# Tuning a minibinder for a DUF6948 protein, one mutation at a time

The target is a DUF6948 domain-containing protein from Paracoccaceae.

Target sequence: MIDTTEYKAAPGLTDDLIGRHVIIRSNYAGVHAGTLTAVGPGGKVRLSASRRLWYWWAAQGHTLTGVALHGLKADKSKIAGALDDIVILDACEIIPTTAQAQASIEEAPTYEP

Starting minibinder: GRTITIPAEEPRATPGEVRRLLEELDEAFGGKLEDDEYVNDLVFMGRNNFGDDFTLDDIVEMLEDEYEDEFEERDVEIEVRYQ

Predicted structure:
């Protein structure tokens, strides 16, 4: 017997991430950070105010997890200038950032490759 | 000081070679670097900056820049030996 008075539709995997600042890892497109505005089938994601991370060196720890939690060593990281909008076609990770990490990434100097 | 020699079979680096490099540095720096996620991150950074044919020397250059103080303090150098 299922008690329907307690049932709530399960949110989609990414529903609560829309509107949040995230880091996206894509095997083909590299790593990007920005505000997640949409998620589509097959790993499609859309970001606003996106910046590509050419190099990322975490402020604490060694990895992209450390970047998402703590931000960047801005003087050693290479972060591209912001794009208003981008669609990445093959995201394999969507990693929400902390407020500290978001600020660090957004404030990083622009790297021009 | 000491030189860590990492063998490479082809110019194009493999994830296994990156892991071996981190394992050697982990030992040399006191054991805090080797990690599956970090291997993957370094491979991504290699592709991002040097293309699909990035070399182990490209990864060494990145790590020497990041850990400059550690390399200097521990008096360690890395040599990639291609076979």
């Amino acid at each position: 017997m299922i008690d329907t008075t307690e049932y709530k539709a399960a949110p989609g995997l990414t529903d609560d991430l829309i509107g949040r600042h995230v880091i996206i890892r894509s095997n083909y497109a590299g790593v990007h950070a920005g505000t997640l505005t949409a998620v589509g089938p097959g790993g499609k994601v859309r970001l606003s105010a996106s910046r590509r991370l050419w190099y990322w060196w975490a402020a604490q720890g060694h990895t992209l997890t450390g970047v998402a939690l703590h931000g960047l060593k801005a003087d050693k990281s290479k972060i591209a200038g912001a794009l208003d909008d981008i669609v990445i076609l093959d995201a394999c990770e969507i990693i929400p950032t902390t407020a500290q990490a978001q600020a660090s990434i957004e404030e990083a100097p622009t790297y021009e490759p | 000081g000491r030189t860590i020699t990492i063998p490479a079979e082809e110019p194009r680096a493999t994830p296994g070679e990156v892991r071996r490099l981190l394992e050697e540095l982990d030992e040399a720096f006191g054991g805090k670097l080797e990690d599956d996620e970090y291997v993957n991150d370094l491979v991504f950074m290699g592709r991002n900056n040097f293309g699909d044919d990035f070399t182990l020397d490209d990864i060494v250059e990145m790590l020497e820049d990041e850990y400059e103080d550690e390399f200097e303090e521990r008096d360690v150098e890395i040599e990639v030996r291609y076979q």

Every structure and binding outcome here is a prediction from a modeled interface, not a measurement.

## 1. What does M62→K do in helix 3?

The binder's M62 rests against the target's Y55. With lysine there, predicted affinity decreases sharply, and the starting design remains the current lead. The mutant has no reliable bound arrangement, perhaps because a charged tip suits this aromatic contact less than methionine does.

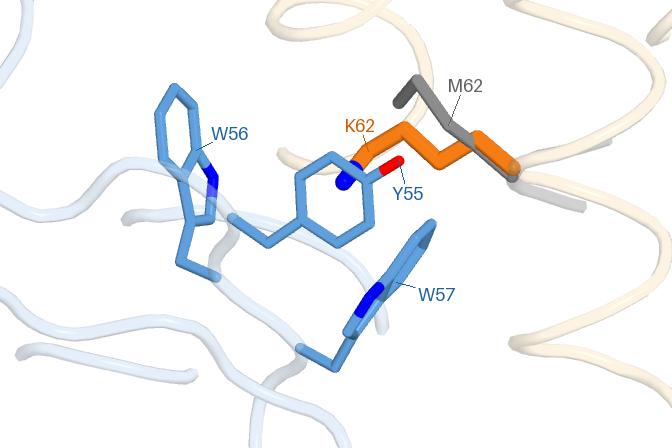
M62→K overlaid on the earlier pose, with the old side chain gray, the new one orange, and target Y55, W56 and W57 blue. In every panel, a dashed line is a polar contact in that particular model; the description keeps to bonds found in a majority of the models.

## 2. How does N40→R fare in helix 2?

The binder's N40 only grazes target R25. Arginine is predicted to boost binding greatly, and this mutant becomes the current lead.

R40 forms a salt bridge with target E93, hydrogen-bonds to target N27 and lies against R25. Reaching E93 probably outweighs the cost of bringing two positive charges together. Elsewhere, binder F44 gains contact with target G30 and V31, and binder N49 hydrogen-bonds to target K78.

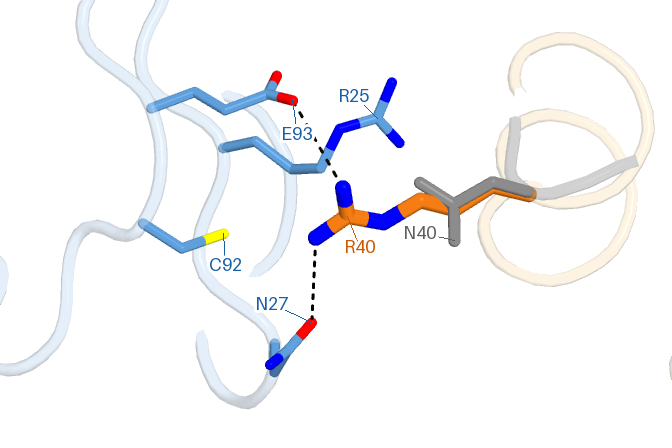
N40→R with target R25, N27, C92 and E93.

## 3. What follows from E66→G?

In helix 3, binder E66 leans on target W57, forms salt bridges with target K73 and K76, and makes a backbone hydrogen bond to K76. The calculation disfavors glycine, so E66 stays. G66 scarcely reaches those partners, and binder Y38 and M45 also lose touch with W57, although binder Y67 gains it. The combined losses probably explain the decline.

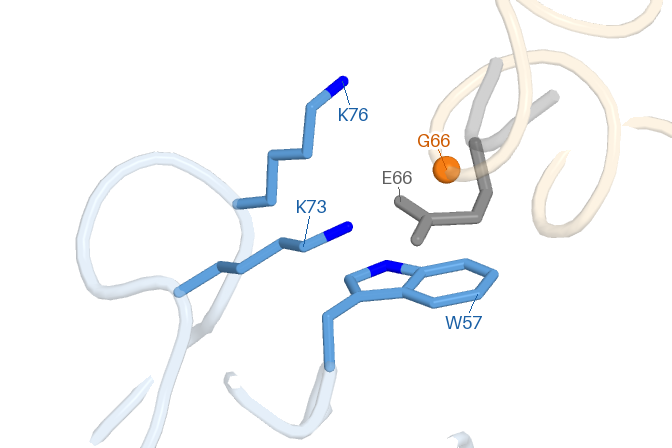
E66→G with target W57, K73 and K76.

## 4. What happens when E37→K reverses a charge?

Binder E37, in helix 2, sits against target T63 and hydrogen-bonds to both T63 and T65, including the latter's backbone. Lysine is predicted to be severely damaging and is dropped. No dependable complex emerges. Lysine cannot accept hydrogen bonds as glutamate does, and nearby target R25 may repel it.

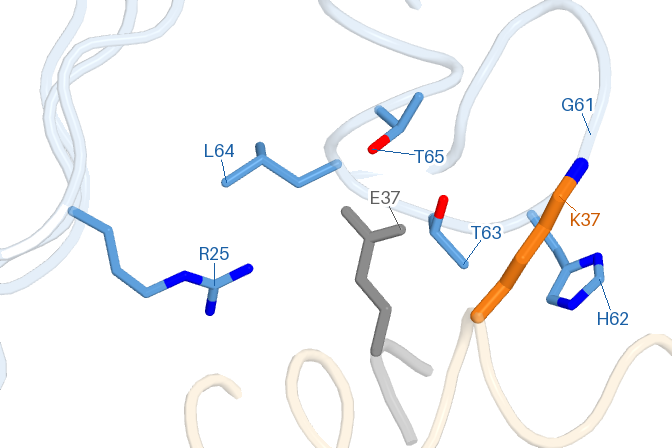
E37→K overlaid on the earlier pose, with target R25 and G61 through T65.

## 5. How does E66→Y compare?

This mutation puts an aromatic ring in place of the binder glutamate that touches target W57 and pairs with K73 and K76. Predicted affinity decreases, leaving the current lead in place.

Tyrosine contacts all three residues and hydrogen-bonds to K73, but makes no salt bridges. The hydrogen bond from binder R40 to target N27 also disappears. In this design, the added packing apparently cannot repay the lost polar contacts.

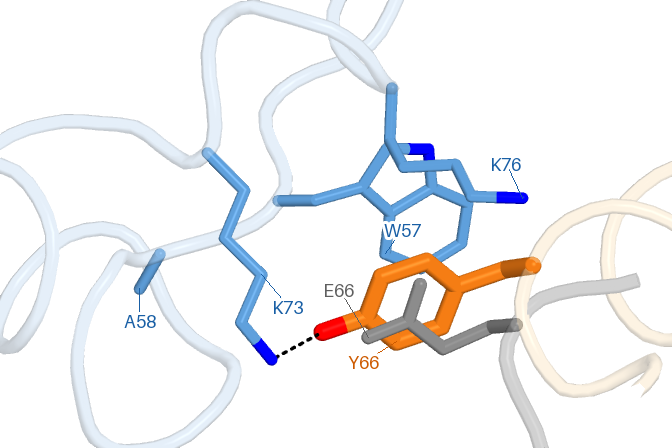
E66→Y with target W57, A58, K73 and K76.

## 6. What does M45→R change?

From helix 2, binder M45 nestles against target Y55, W56 and W57. Arginine is strongly disfavored by the calculation and is not kept. The mutant cannot be placed with confidence, but a likely reason is that this aromatic patch prefers a flexible, nonpolar chain to a charge that must shed its water.

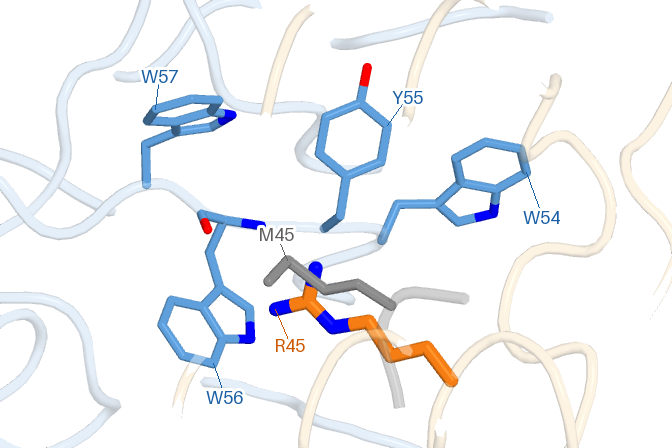
M45→R with target W54, Y55, W56 and W57.

## 7. Does L33→A make a difference?

Binder L33, in a loop, hydrogen-bonds through its backbone to target H62. Alanine is predicted to diminish binding, so leucine remains. A33 hardly meets H62, and binder D35 loses its own hydrogen bond to that histidine. Since alanine has the same backbone, leucine's side chain may help position the loop.

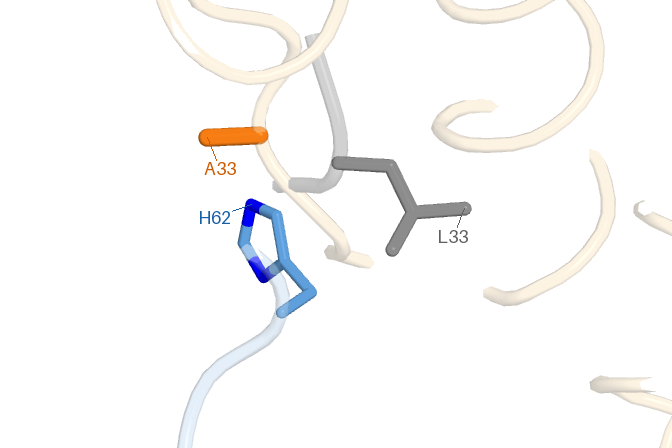
L33→A with target H62.

## 8. What comes of Y38→L?

Binder Y38, in helix 2, lies against target W57, H62 and T63. Predicted affinity increases with leucine, which joins R40 in the current lead.

L38 keeps the same partners, while binder D41 gains contact with target T63 and binder Y67 with W57. Hydrogen bonds from binder L33 and D35 to H62 are lost, as is R40's to target N27. The smaller side chain may let its neighbors settle closer.

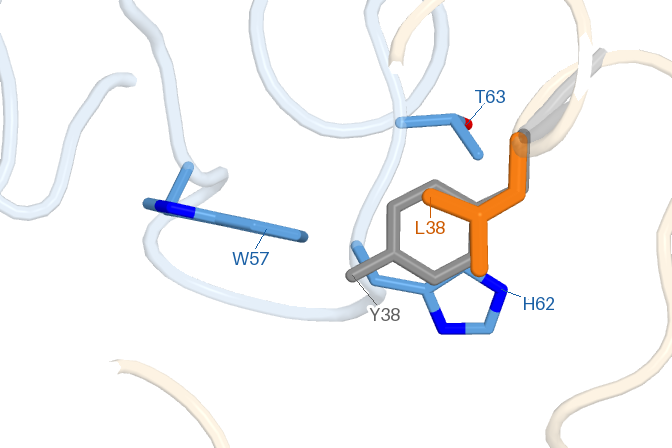
Y38→L with target W57, H62 and T63.

## 9. Does K32→R matter?

The binder's loop residue K32 just brushes target H62. Arginine is predicted to be tolerated, with no clear gain, and is not adopted. R32 makes a backbone hydrogen bond to H62, which seems to add little at this edge of the interface.

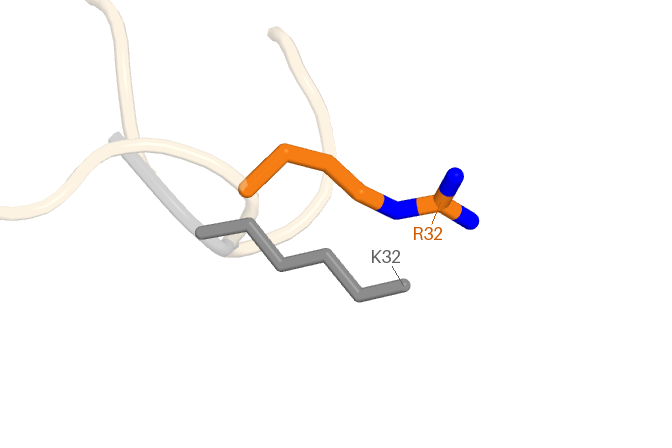
K32→R, with no target residue close enough to draw.

## 10. What does D26→E do in helix 1?

Binder D26 has no lasting contact with the target. The slightly longer glutamate is predicted to be advantageous and is carried forward with R40 and L38.

E26 makes no lasting contact either. Elsewhere, binder D65 and E66 gain hydrogen bonds to target Y55 and H62, respectively, while other contacts vanish, including that of binder L38 with H62. The effect appears indirect, and the contacts do not reveal its cause.

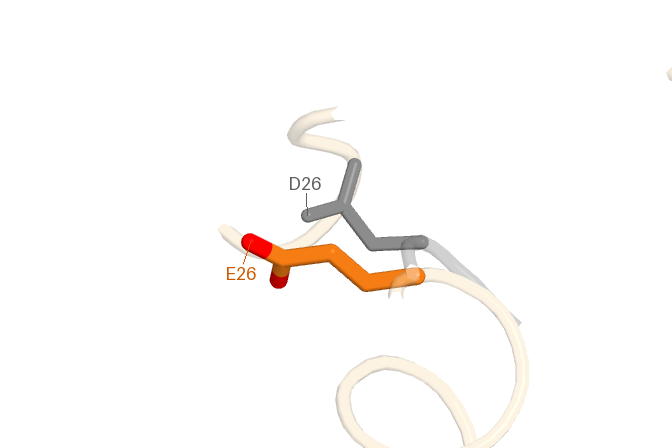
D26→E, with no target residue close enough to draw.

## 11. How does the interface respond to F44→Q?

The ring of binder F44, in helix 2, spreads across target R25, S26, N27, G30, V31 and W56. Predicted affinity is essentially unchanged with glutamine, and the current lead keeps F44.

Q44 touches R25 and hydrogen-bonds to it and to the S26 backbone, while binder E37 gains a salt bridge with R25. These polar contacts plausibly offset the lost packing.

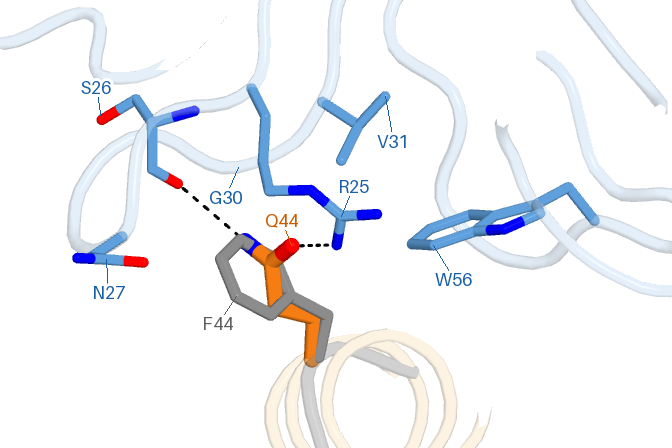
F44→Q with target R25, S26, N27, G30, V31 and W56.

## 12. What is the effect of G31→L?

Binder G31 sits in a loop, without steady target contact. Leucine is predicted to diminish binding and is set aside. It finds no partner, and binder E66 loses its contacts with target H62. Glycine allows backbone shapes that leucine resists, so the mutation may distort the loop.

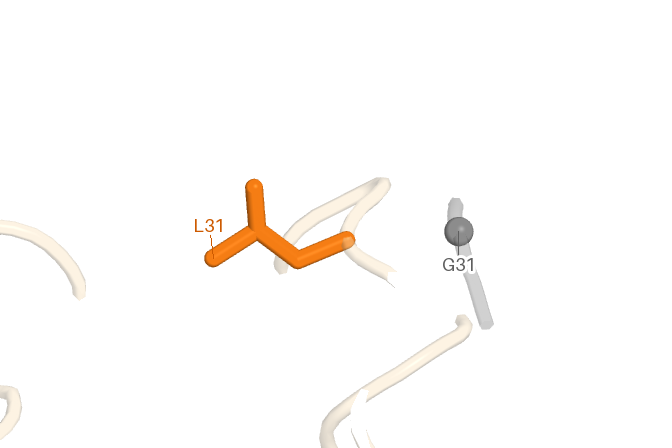
G31→L, with no target residue close enough to draw.

## 13. Where does D41→W take the design?

In helix 2, binder D41 forms a salt bridge with target R25, hydrogen-bonds to target W56 and the L64 backbone, and touches T63. Predicted affinity decreases steeply with tryptophan, so aspartate stays. No convincing bound structure results. The bulky ring probably crowds the site while removing its polar network.

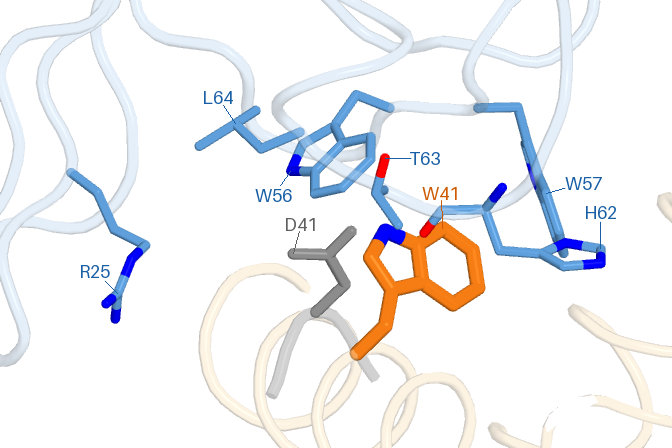
D41→W overlaid on the earlier pose or modeled in its own, with target R25, W56, W57, H62, T63 and L64.

## 14. Does D75→E shift anything?

Binder D75 is a loop residue with no persistent target partner. The calculation rates glutamate about equally, and the current lead stands. E75 also stays out of the interface, and the charge is conserved, which likely explains the neutral result.

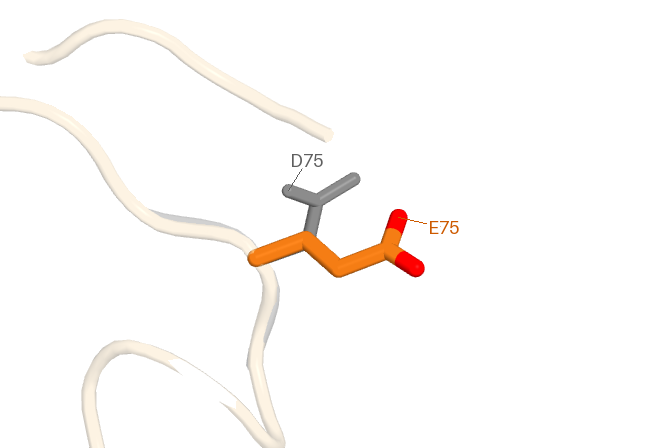
D75→E, with no target residue close enough to draw.

## 15. What happens when E37→Q removes a charge?

Binder E37 now rests against and hydrogen-bonds to both target T63 and T65. Glutamine is predicted to be tolerated, without a gain that would displace glutamate. Q37 preserves the hydrogen bonds, including the one to the T65 backbone. Together with the lysine mutant, this suggests that those bonds matter more than the negative charge.

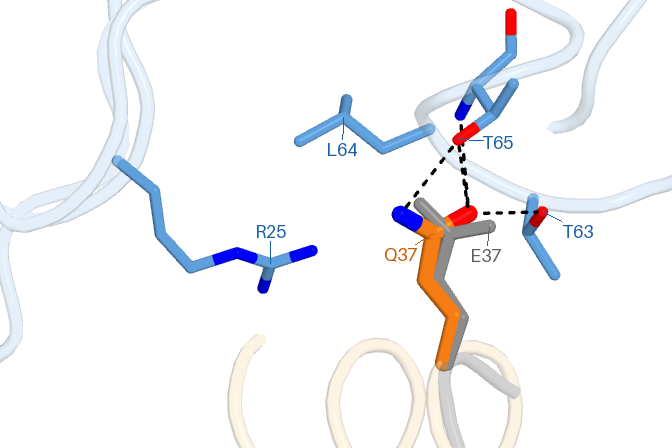
E37→Q with target R25, T63, L64 and T65.

## 16. How does E66→G fare alongside L38 and E26?

In the current lead, binder E66 touches target W57, hydrogen-bonds to H62 and forms a salt bridge with K73. This time glycine leaves predicted affinity about level, and it is not adopted.

G66 makes only glancing contacts, but binder D65 and E68 form salt bridges with target K76, and binder Y67 meets W57. Neighbors seem to compensate, and E66 no longer has a K76 bridge to lose. A mutation's predicted cost can depend on its background.

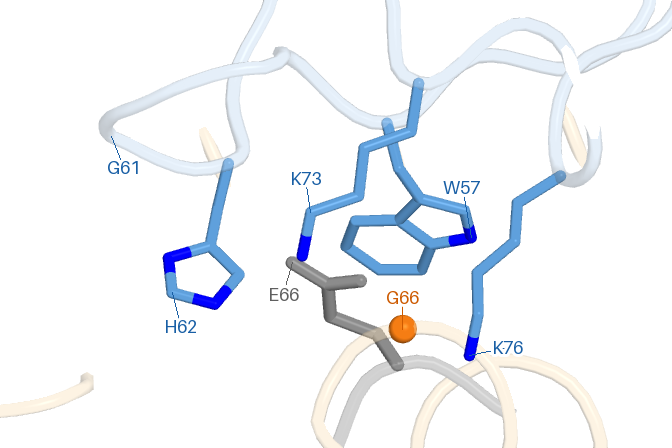
E66→G with target W57, G61, H62, K73 and K76.

## 17. What does L42→F bring?

Binder L42, in helix 2, presses against target W57. Phenylalanine is predicted to be highly damaging, so leucine is retained. The modeling yields no trustworthy placement. Both residues are hydrophobic, which points to the ring's size or rigid shape as the likely problem.

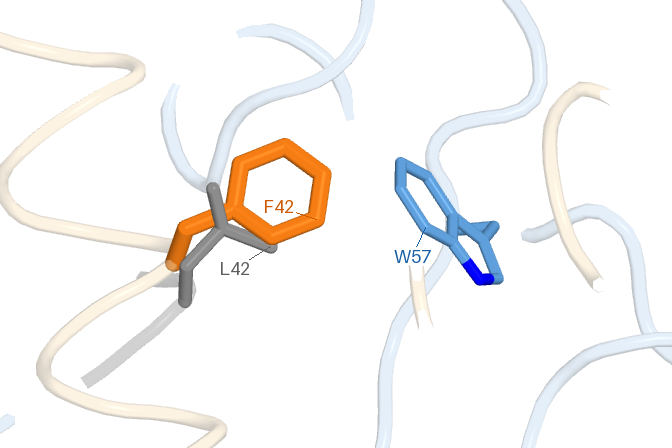
L42→F with target W57.

## What does this target want from a binder?

The best design carries D26→E, Y38→L and N40→R, with a confidently modeled interface and far higher predicted affinity than the start.

Final sequence: GRTITIPAEEPRATPGEVRRLLEELEEAFGGKLEDDELVRDLVFMGRNNFGDDFTLDDIVEMLEDEYEDEFEERDVEIEVRYQ

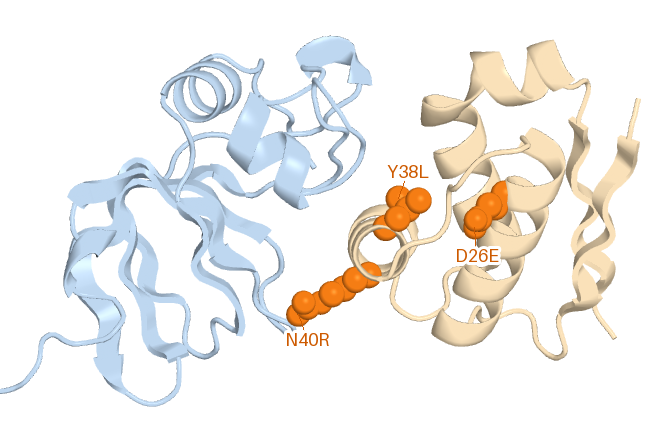
The final complex, with the target pale blue, the binder pale orange and side chains that differ from the start as orange spheres.

The predictions favor an interface carried by binder helix 2. Its polar side does best with R40 reaching target E93, a compact D41 engaging target R25 and W56, and glutamate or glutamine at position 37 bonding to target T63 and T65. Binder position 44 accepts either phenylalanine's packing or glutamine's hydrogen bonds.

Against the target's aromatic Y55 to W57 stretch, the calculation prefers medium-sized nonpolar side chains: binder L38, L42 and M45, backed by M62 in helix 3. Binder E66 helps in some backgrounds, while G31, L33 and E26 appear to contribute indirectly.

The predictions argue most strongly against positive charges at binder positions 37, 45 and 62, and against bulky rings at 41 and 42.